# Varying a minibinder against a Spirosoma nucleotidyltransferase

The target is a nucleotidyltransferase from Spirosoma.

Target sequence: MAKRWTERLDSFTRAVGQLRSAAAKNDYTELERAGLIQVFEYTFALGWKLMQDYCREQGFEVNSPREAIQTALVARLITEPDGYEWLDALKQRNLLAHTYDEQRSLEAEALIKQRYLVIIERLYETCQQL

Starting binder sequence: MTLVEAFRRVRSRRTDLGDADLDDPDVQALLSADPADLERAYRQLIRETGSPREARQFAYFIYMNRERLRRREARR

This is the structural model for those sequences.
């Protein structure tokens, strides 16, 4: 296992734990919701970079988050249904990067808790077994 | 001295906001502040700048470092 992979997996492990903790609430203040979204964005970035590292080791050329997710699906690092969810998460993350909007933040909170945390946790479990 | 001013001093030192210097008095003041004061600081950053970037950096800073400080204090 390459040193870069080990260090990135370490960071991802801590980030997944923080995301799980941040998502384990029902009532959020404005700051708490912003914190959840920021931890999600950080954890998400580590996730697709782990996909990139894995796919490059398998001989694929991977030069973007979208390519990392698509190639991880081809390489069977993630399931096809999870691949679609990761692509949806990429779209939502890009939208959040450009606007401040309370309604958008509420939608992101729901999506993170209901759809994105579980696919991030599944990637983490898979990577731990490699 | 306000929490916004403390945060801006932390930012100006070009620290890694996700892995802040826990011995920095400004960092300690921010991470130990009452939740209501942190909420007001967050809203002030949004209102004053019109830009969500600084407010998002504040939220990132608080959430990435709060547990780090708690763990360090528990070890002492």
């Amino acid at each position: 296992m390459a040193k870069r992979w080990t260090e990135r997996l370490d960071s991802f492990t801590r980030a997944v734990g923080q995301l799980r903790s941040a998502a384990a609430k029902n009532d959020y203040t404005e700051l708490e919701r912003a914190g959840l979204i920021q931890v999600f964005e950080y954890t998400f970035a580590l996730g697709w970079k782990l996909m990139q590292d894995y796919c490059r080791e398998q001989g694929f050329e991977v030069n973007s988050p979208r390519e990392a997710i698509q190639t991880a699906l081809v390489a069977r690092l993630i399931t096809e249904p999870d691949g679609y969810e990761w692509l949806d998460a990429l779209k939502q993350r890009n939208l959040l990067a450009h606007t401040y909007d309370e309604q958008r933040s509420l939608e992101a909170e729901a999506l993170i808790k209901q759809r994105y945390l579980v696919i991030i946790e599944r990637l983490y479990e898979t990577c731990q077994q490699l | 001295m306000t929490l916004v001013e403390a945060f801006r001093r932390v930012r100006s030192r070009r620290t890694d906001l996700g892995d802040a210097d826990l011995d920095d008095p400004d960092v300690q003041a921010l991470l130990s502040a009452d939740p209501a004061d942190l909420e007001r600081a967050y809203r002030q950053l949004i209102r004053e700048t019109g830009s969500p970037r600084e407010a998002r950096q504040f939220a990132y800073f608080i959430y990435m470092n709060r547990e780090r400080l708690r763990r360090r204090e528990a070890r002492r």

Every structure and binding outcome here is computed, and none is measured.

## Where helices 3 and 4 meet the target

Round 1 changes tyrosine 60 to glutamine and methionine 64 to glutamine, both on the binder's helix 4. The variant is predicted to bind far worse than the starting design, which remains the incumbent. The glutamines form hydrogen bonds to target Gln38 and Gln18, but both positions lose their packing against target Tyr42. The new bonds apparently cannot make up for uncovering that ring.

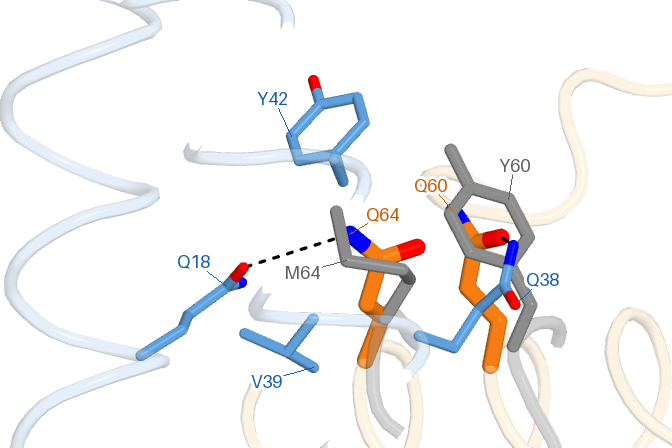
Glutamines at binder positions 60 and 64 near target Gln18, Gln38 and Tyr42, with old side chains gray, new ones orange and target residues blue. Only one of the repeated predictions is pictured each time, with dashes for its possible hydrogen bonds; the text follows the consensus of the predictions, so the two can differ.

Round 2 takes arginine 43 to leucine, on helix 3, and alanine 59 to leucine, on helix 4. Predicted affinity is far lower, and the binder cannot be placed reliably. The incumbent's Arg43 forms a salt bridge with target Glu30, while its Ala59 rests against target Ala34. Lost charge, added bulk or both could be responsible.

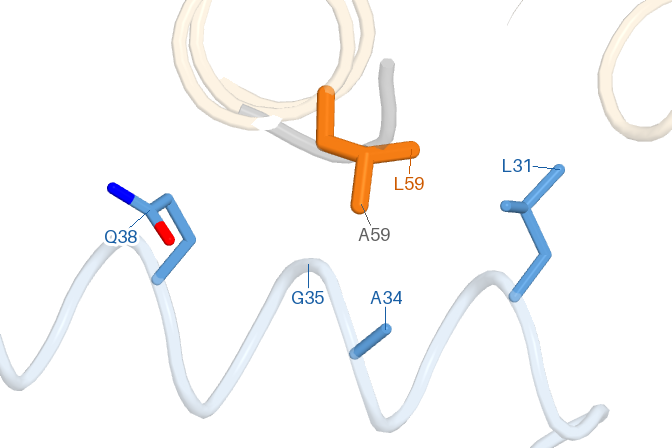
Alanine 59 to leucine, beside target Leu31, Ala34 and Gly35.

Round 3 tries arginine 43 to alanine with alanine 59 to isoleucine. This too is far inferior by the score, with no dependable pose. The salt bridge is again removed and position 59 again enlarged, so the two explanations remain entangled.

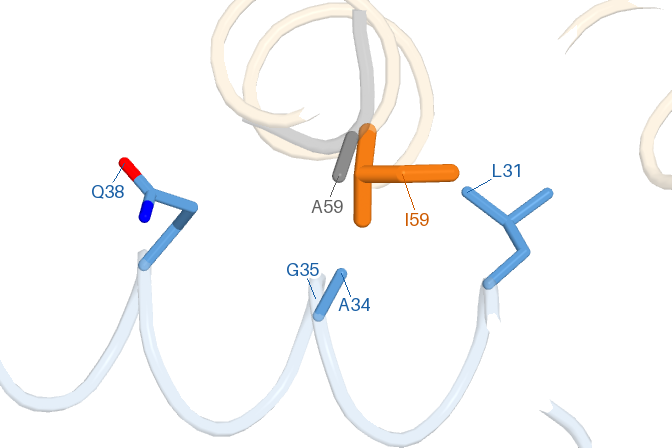
Alanine 59 to isoleucine, overlaid on the incumbent's pose near target Leu31, Ala34 and Gly35.

In round 4, tyrosine 60 to phenylalanine and methionine 64 to histidine leave predicted affinity about level, and the incumbent stays. Both new rings pack against target Tyr42, Phe60 still reaches target Gln38, and binder Arg71 gains contact with target Arg14. Compared with round 1, this suggests that covering Tyr42 matters more than the hydroxyl at position 60.

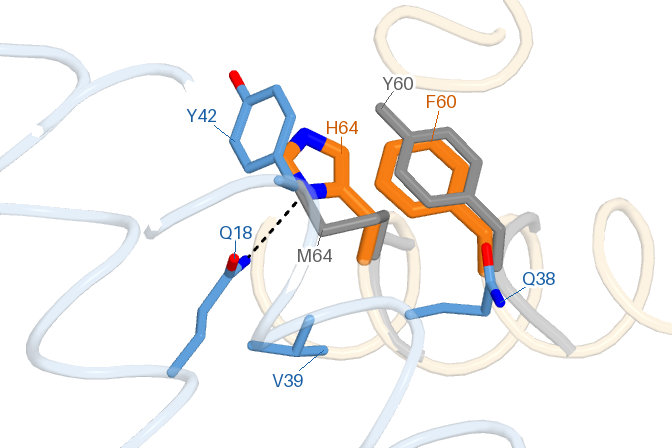
Phe60 and His64 in the binder, near target Gln38 and Tyr42.

Round 5 pairs glutamate 39 to isoleucine, on helix 3, with arginine 56 to asparagine, on helix 4. The variant is far less likely to bind, by the model, and its placement is uncertain. Binder Glu39 normally hydrogen-bonds to target Thr29 and the backbone of target Leu31, which isoleucine's side chain cannot do. Shortening Arg56 may also cost its packing against target Gln38.

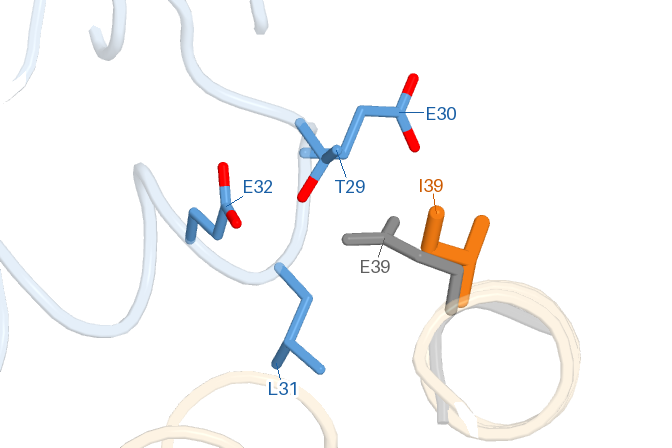
Glutamate 39 to isoleucine, overlaid on the incumbent's pose near target Thr29 and Leu31.

With glutamate 39 to leucine and alanine 59 to leucine, round 6 is predicted to bind far worse. Again no trustworthy pose emerges. The variant combines two suspected liabilities: removing Glu39's hydrogen bonds and crowding target Ala34.

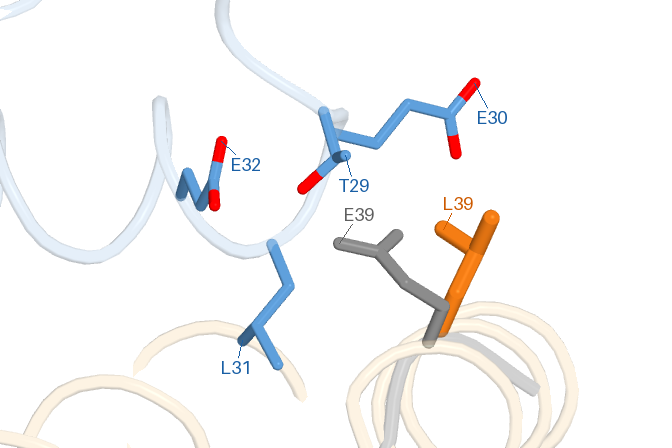
Glutamate 39 to leucine, overlaid on the incumbent's pose beside target Thr29, Glu30 and Leu31.

## Along the face of helix 4

Round 7 changes arginine 56 to leucine and tyrosine 60 to valine. The result is superior by the score and becomes the incumbent. Both smaller, nonpolar side chains still pack against target Gln38, and Val60 keeps contact with target Tyr42. Elsewhere, binder Asp16 hydrogen-bonds to that tyrosine and the backbone of binder Gly18 to target Arg14, while binder Ile46 leaves target Tyr100. The gain may lie in these distant contacts, and neither replacement can claim it alone.

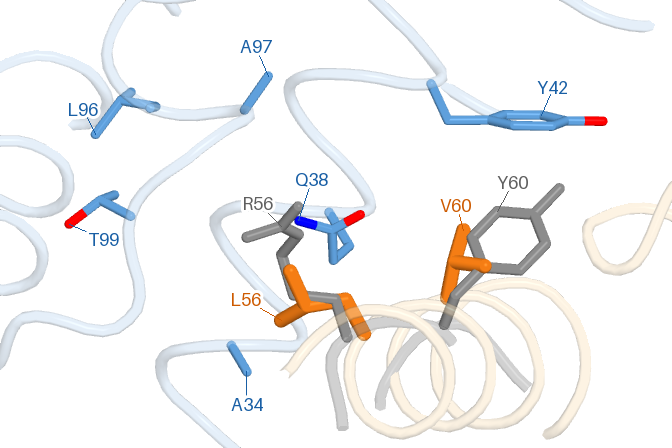
Leu56 and Val60 in the binder, near target Ala34, Gln38 and Tyr42.

Round 8 combines serine 51 to glycine, in a loop, with tyrosine 63 to histidine, on helix 4. Predicted affinity is far lower. Position 51 has no lasting target contact either way. Tyr63 lay against target Leu31, Glu32 and Gly35, whereas His63 hydrogen-bonds to target Gln18 and touches Ser21, Ala22 and Val39. Binder Glu67 gains a bond to target Ser21 and Ile46 returns to target Tyr100, but the Asp16 and Gly18 contacts vanish. The contacts do not clearly explain the drop, though glycine may loosen the loop.

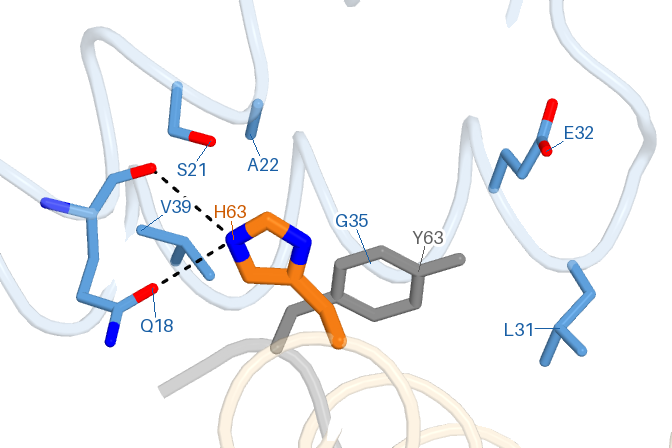
Tyrosine 63 to histidine, among target Gln18, Ser21, Leu31 and Glu32.

Round 9 makes four replacements: proline 35 to arginine on helix 3, and alanine 55 to glycine, valine 60 to tyrosine and tyrosine 63 to histidine on helix 4. This design is predicted to bind better and takes over as incumbent. Where proline made no steady contact, Arg35 forms salt bridges with target Asp27 and Glu32 and hydrogen-bonds to Asp27's backbone, despite the like charge of target Lys25 nearby. Gly55 stays clear of the target, Tyr60 covers target Gln38 and Tyr42, and binder Leu38 and Ala59 now reach target Leu31.

His63 makes the same contacts as in round 8, and the Asp16 and Gly18 contacts are again lost, so neither feature dictates the outcome. Arg35's charge pairing is a plausible contributor, though it is not tested alone.

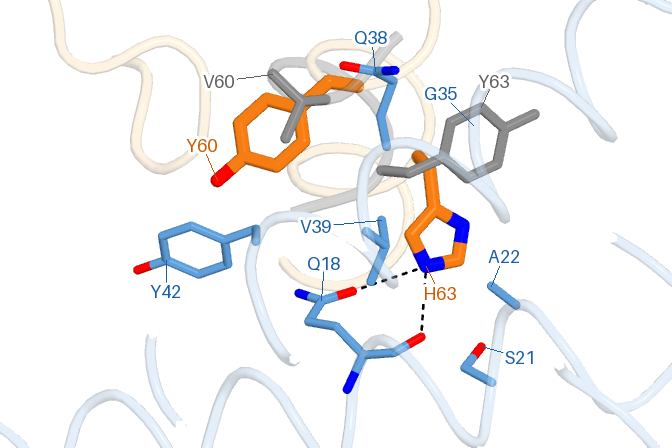
His63 and Tyr60 in the binder, near target Gln18, Ser21, Gln38 and Tyr42.

Round 10 brings leucine 38 to serine on helix 3, with leucine 56 to phenylalanine, histidine 63 to serine and arginine 71 to lysine on helix 4. It is about as likely to bind, by the model, so the incumbent holds. Ser38 only grazes target Leu31, Ser63 trades the bonds to target Gln18 for contact with Gly35, and position 71 remains off the interface. Phe56 adds packing against target Ala34, which may offset the losses.

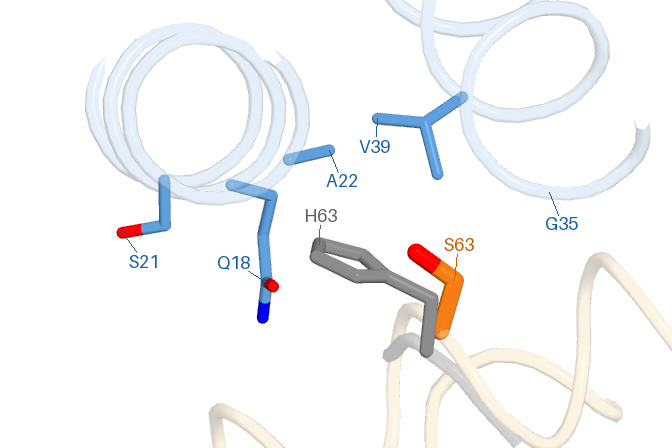
Histidine 63 to serine, near target Gln18, Ser21 and Gly35.

## The charged residues of helix 3

In round 11, arginine 35 to glutamine plus alanine 59 to leucine is far inferior by the score. The complex has no reliable arrangement. Glutamine cannot form Arg35's salt bridges, and leucine adds bulk where alanine already touches target Leu31 and Ala34.

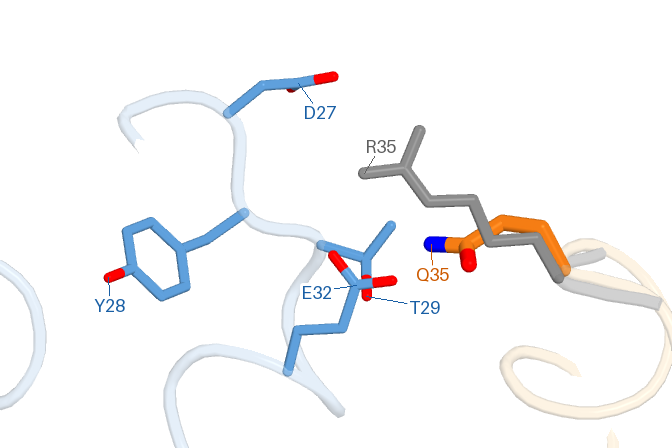
Arginine 35 to glutamine, overlaid on the incumbent's pose near target Asp27 and Glu32.

Round 12 joins arginine 35 to glutamine with glutamate 67 to lysine, on helix 4. Predicted affinity is again far lower. Gln35 merely brushes the target, without the salt bridges, and Lys67 loses glutamate's hydrogen bond to target Ser21. Binder Leu38 and Ala59 also lose target Leu31. With position 59 unchanged, the case for Arg35 strengthens, although Lys67 may share the blame.

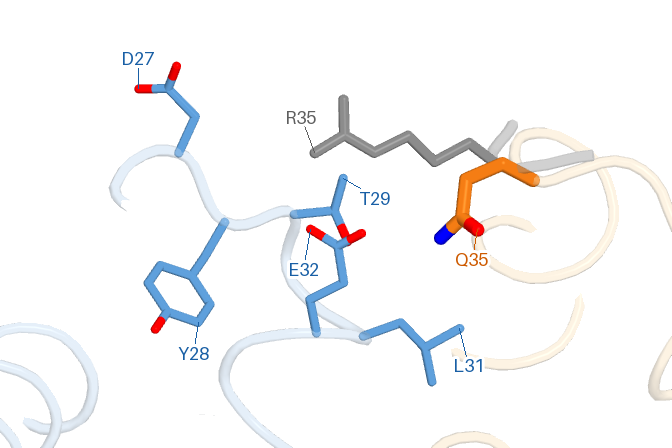
Arginine 35 to glutamine, beside target Asp27, Thr29 and Glu32.

Round 13 tests arginine 43 to isoleucine with leucine 56 to tyrosine, and the variant is predicted to bind worse. Tyr56 contacts target Ala34, Gln38 and Tyr100, as phenylalanine did in round 10. Ile43, however, gives up the salt bridge to target Glu30, and binder Leu38 and Ala59 slip off target Leu31. A milder decline than in rounds 2 and 3 suggests that bulk at position 59 added to those losses.

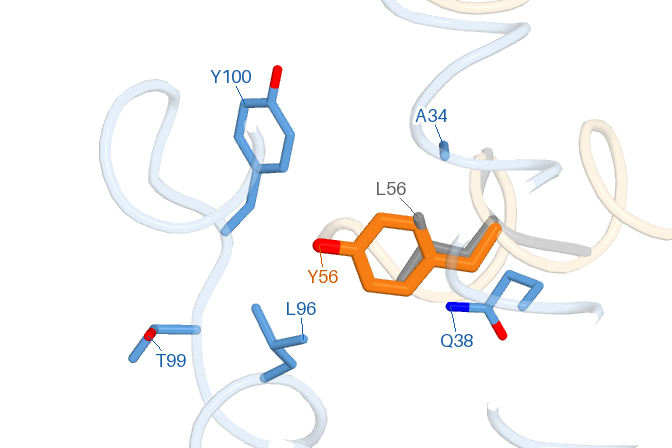
Leucine 56 to tyrosine, near target Ala34, Gln38 and Tyr100.

Round 14 changes glutamate 39 to leucine and tyrosine 42 to isoleucine on helix 3, along with histidine 63 to phenylalanine and methionine 64 to phenylalanine. The variant is far less likely to bind, by the model, and cannot be positioned with confidence. It removes the hydrogen-bonding groups of Glu39 and His63, along with the ring that lay against target Glu30, Leu31 and Ala34. No single cause can be picked out.

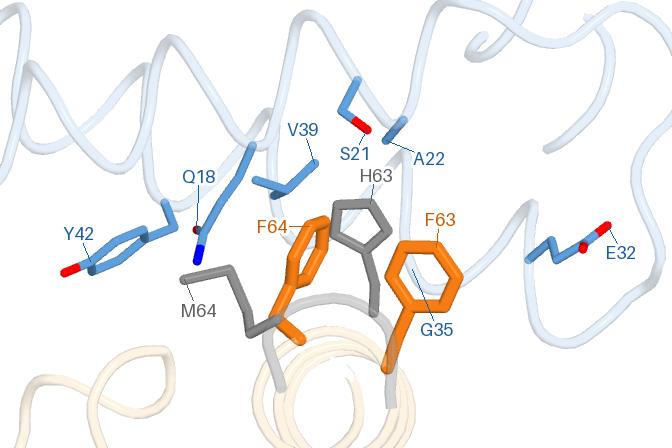
Phenylalanines at binder positions 63 and 64, near target Gln18, Val39 and Tyr42.

## Position 64 and the surrounding packing

Leucine 38 to valine and methionine 64 to leucine make round 15 far inferior by the score. Val38 still touches target Leu31. Met64 packed against target Gln18, Val39 and Tyr42, but Leu64 retains only Gln18. Neighbouring His63 also loses its hydrogen bonds to target Gln18 and its packing against Ser21, suggesting that this end of the helix sits less well.

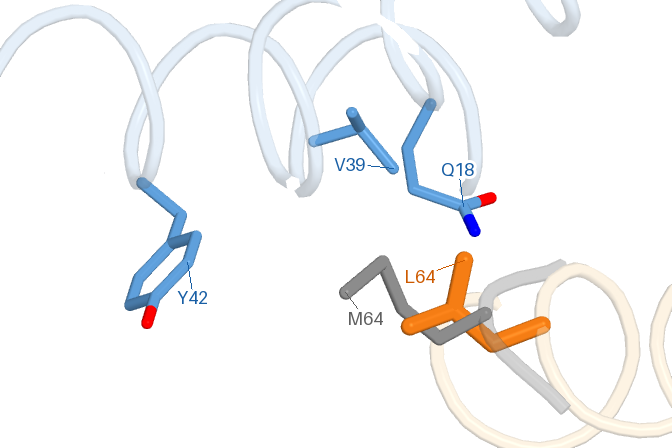
Methionine 64 to leucine, near target Gln18, Val39 and Tyr42.

Round 16, tyrosine 42 to phenylalanine with methionine 64 to valine, leaves predicted affinity essentially unchanged, and neither replacement is kept. Binder Phe42 preserves the ring's contacts and adds target Tyr100, so its hydroxyl seems dispensable. Val64 touches only target Gln18, as leucine did, so shorter reach alone cannot explain round 15. Here binder Tyr60 picks up target Val39, and His63 loses its bond to target Gln18's side chain but keeps the one to its backbone.

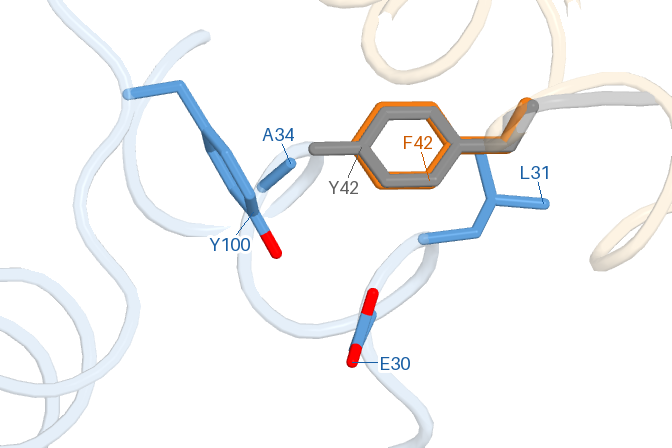
Tyrosine 42 to phenylalanine in the binder, near target Glu30, Leu31, Ala34 and Tyr100.

Round 17 pairs leucine 56 to arginine with methionine 64 to valine. It is predicted to bind about as well as the incumbent, which stays. Arg56 keeps target Gln38 and exchanges packing against Tyr100 for a hydrogen bond to Leu96's backbone. Binder Tyr60 again reaches target Val39, while Arg35 loses its bond to target Asp27's backbone. Gains and losses appear to balance.

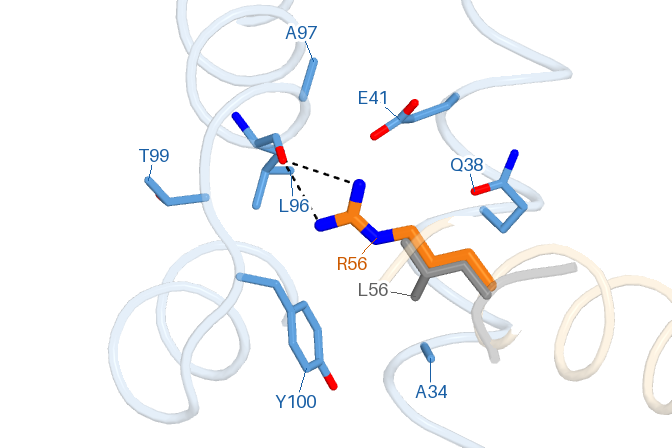
Leucine 56 to arginine, near target Gln38, Leu96 and Tyr100.

Round 18 combines alanine 59 to glycine with methionine 64 to valine. Predicted affinity is higher, and both replacements are kept. Gly59 only skims target Leu31 and Gly35, and Val64 rests against target Gln18. Binder Tyr60 gains target Val39, while His63 leaves it and moves a hydrogen bond from target Gln18 to Ser21. Since Val64 appeared in two level rounds, glycine is the likelier source of the gain, perhaps by letting the helix settle closer, though it is never tested alone.

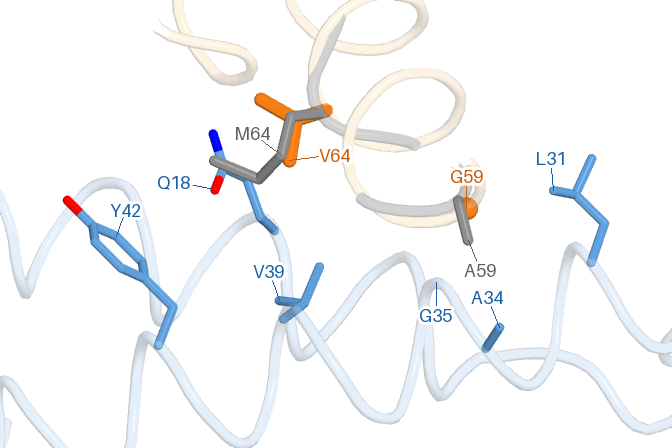
Gly59 and Val64 in the binder, near target Gln18, Leu31, Ala34 and Gly35.

## What this target asks of a binder

The best design overall comes from round 18. It has a confidently modelled interface and is predicted to bind far better than the start, carrying Arg35, Gly55, Leu56, Gly59, His63 and Val64.

Its sequence: MTLVEAFRRVRSRRTDLGDADLDDPDVQALLSADRADLERAYRQLIRETGSPREGLQFGYFIHVNRERLRRREARR

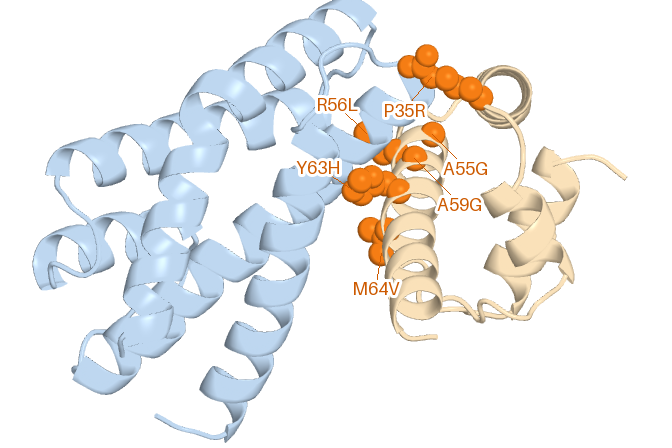
The final complex, with the target pale blue, the binder pale orange and side chains that differ from the start as orange spheres.

On helix 3, the predictions favor arginine at 35 to pair with target Asp27 and Glu32, and glutamate at 39 to hydrogen-bond to target Thr29 and the adjoining backbone. They also favor an aromatic ring at 42, which joins binder Leu38 and Phe58 around target Leu31. Arg43 seems worth retaining, although its salt bridge is not among the final design's steady contacts.

On helix 4, they favor a very small residue at 59 and a side chain at 60 that can pack against target Gln38 and Tyr42. Leu56 and Pro52 cover target Tyr100, with position 56 also tolerating phenylalanine or arginine. His63 and Val64 meet the patch around target Gln18, though other side chains are tolerated at both.

The predictions disfavor bulk at 59, nonpolar residues at 39 or 43, loss of charge at 35, and glutamines at both 60 and 64. Each of these lessons rests on combined replacements, so it is an inference from the pattern across rounds.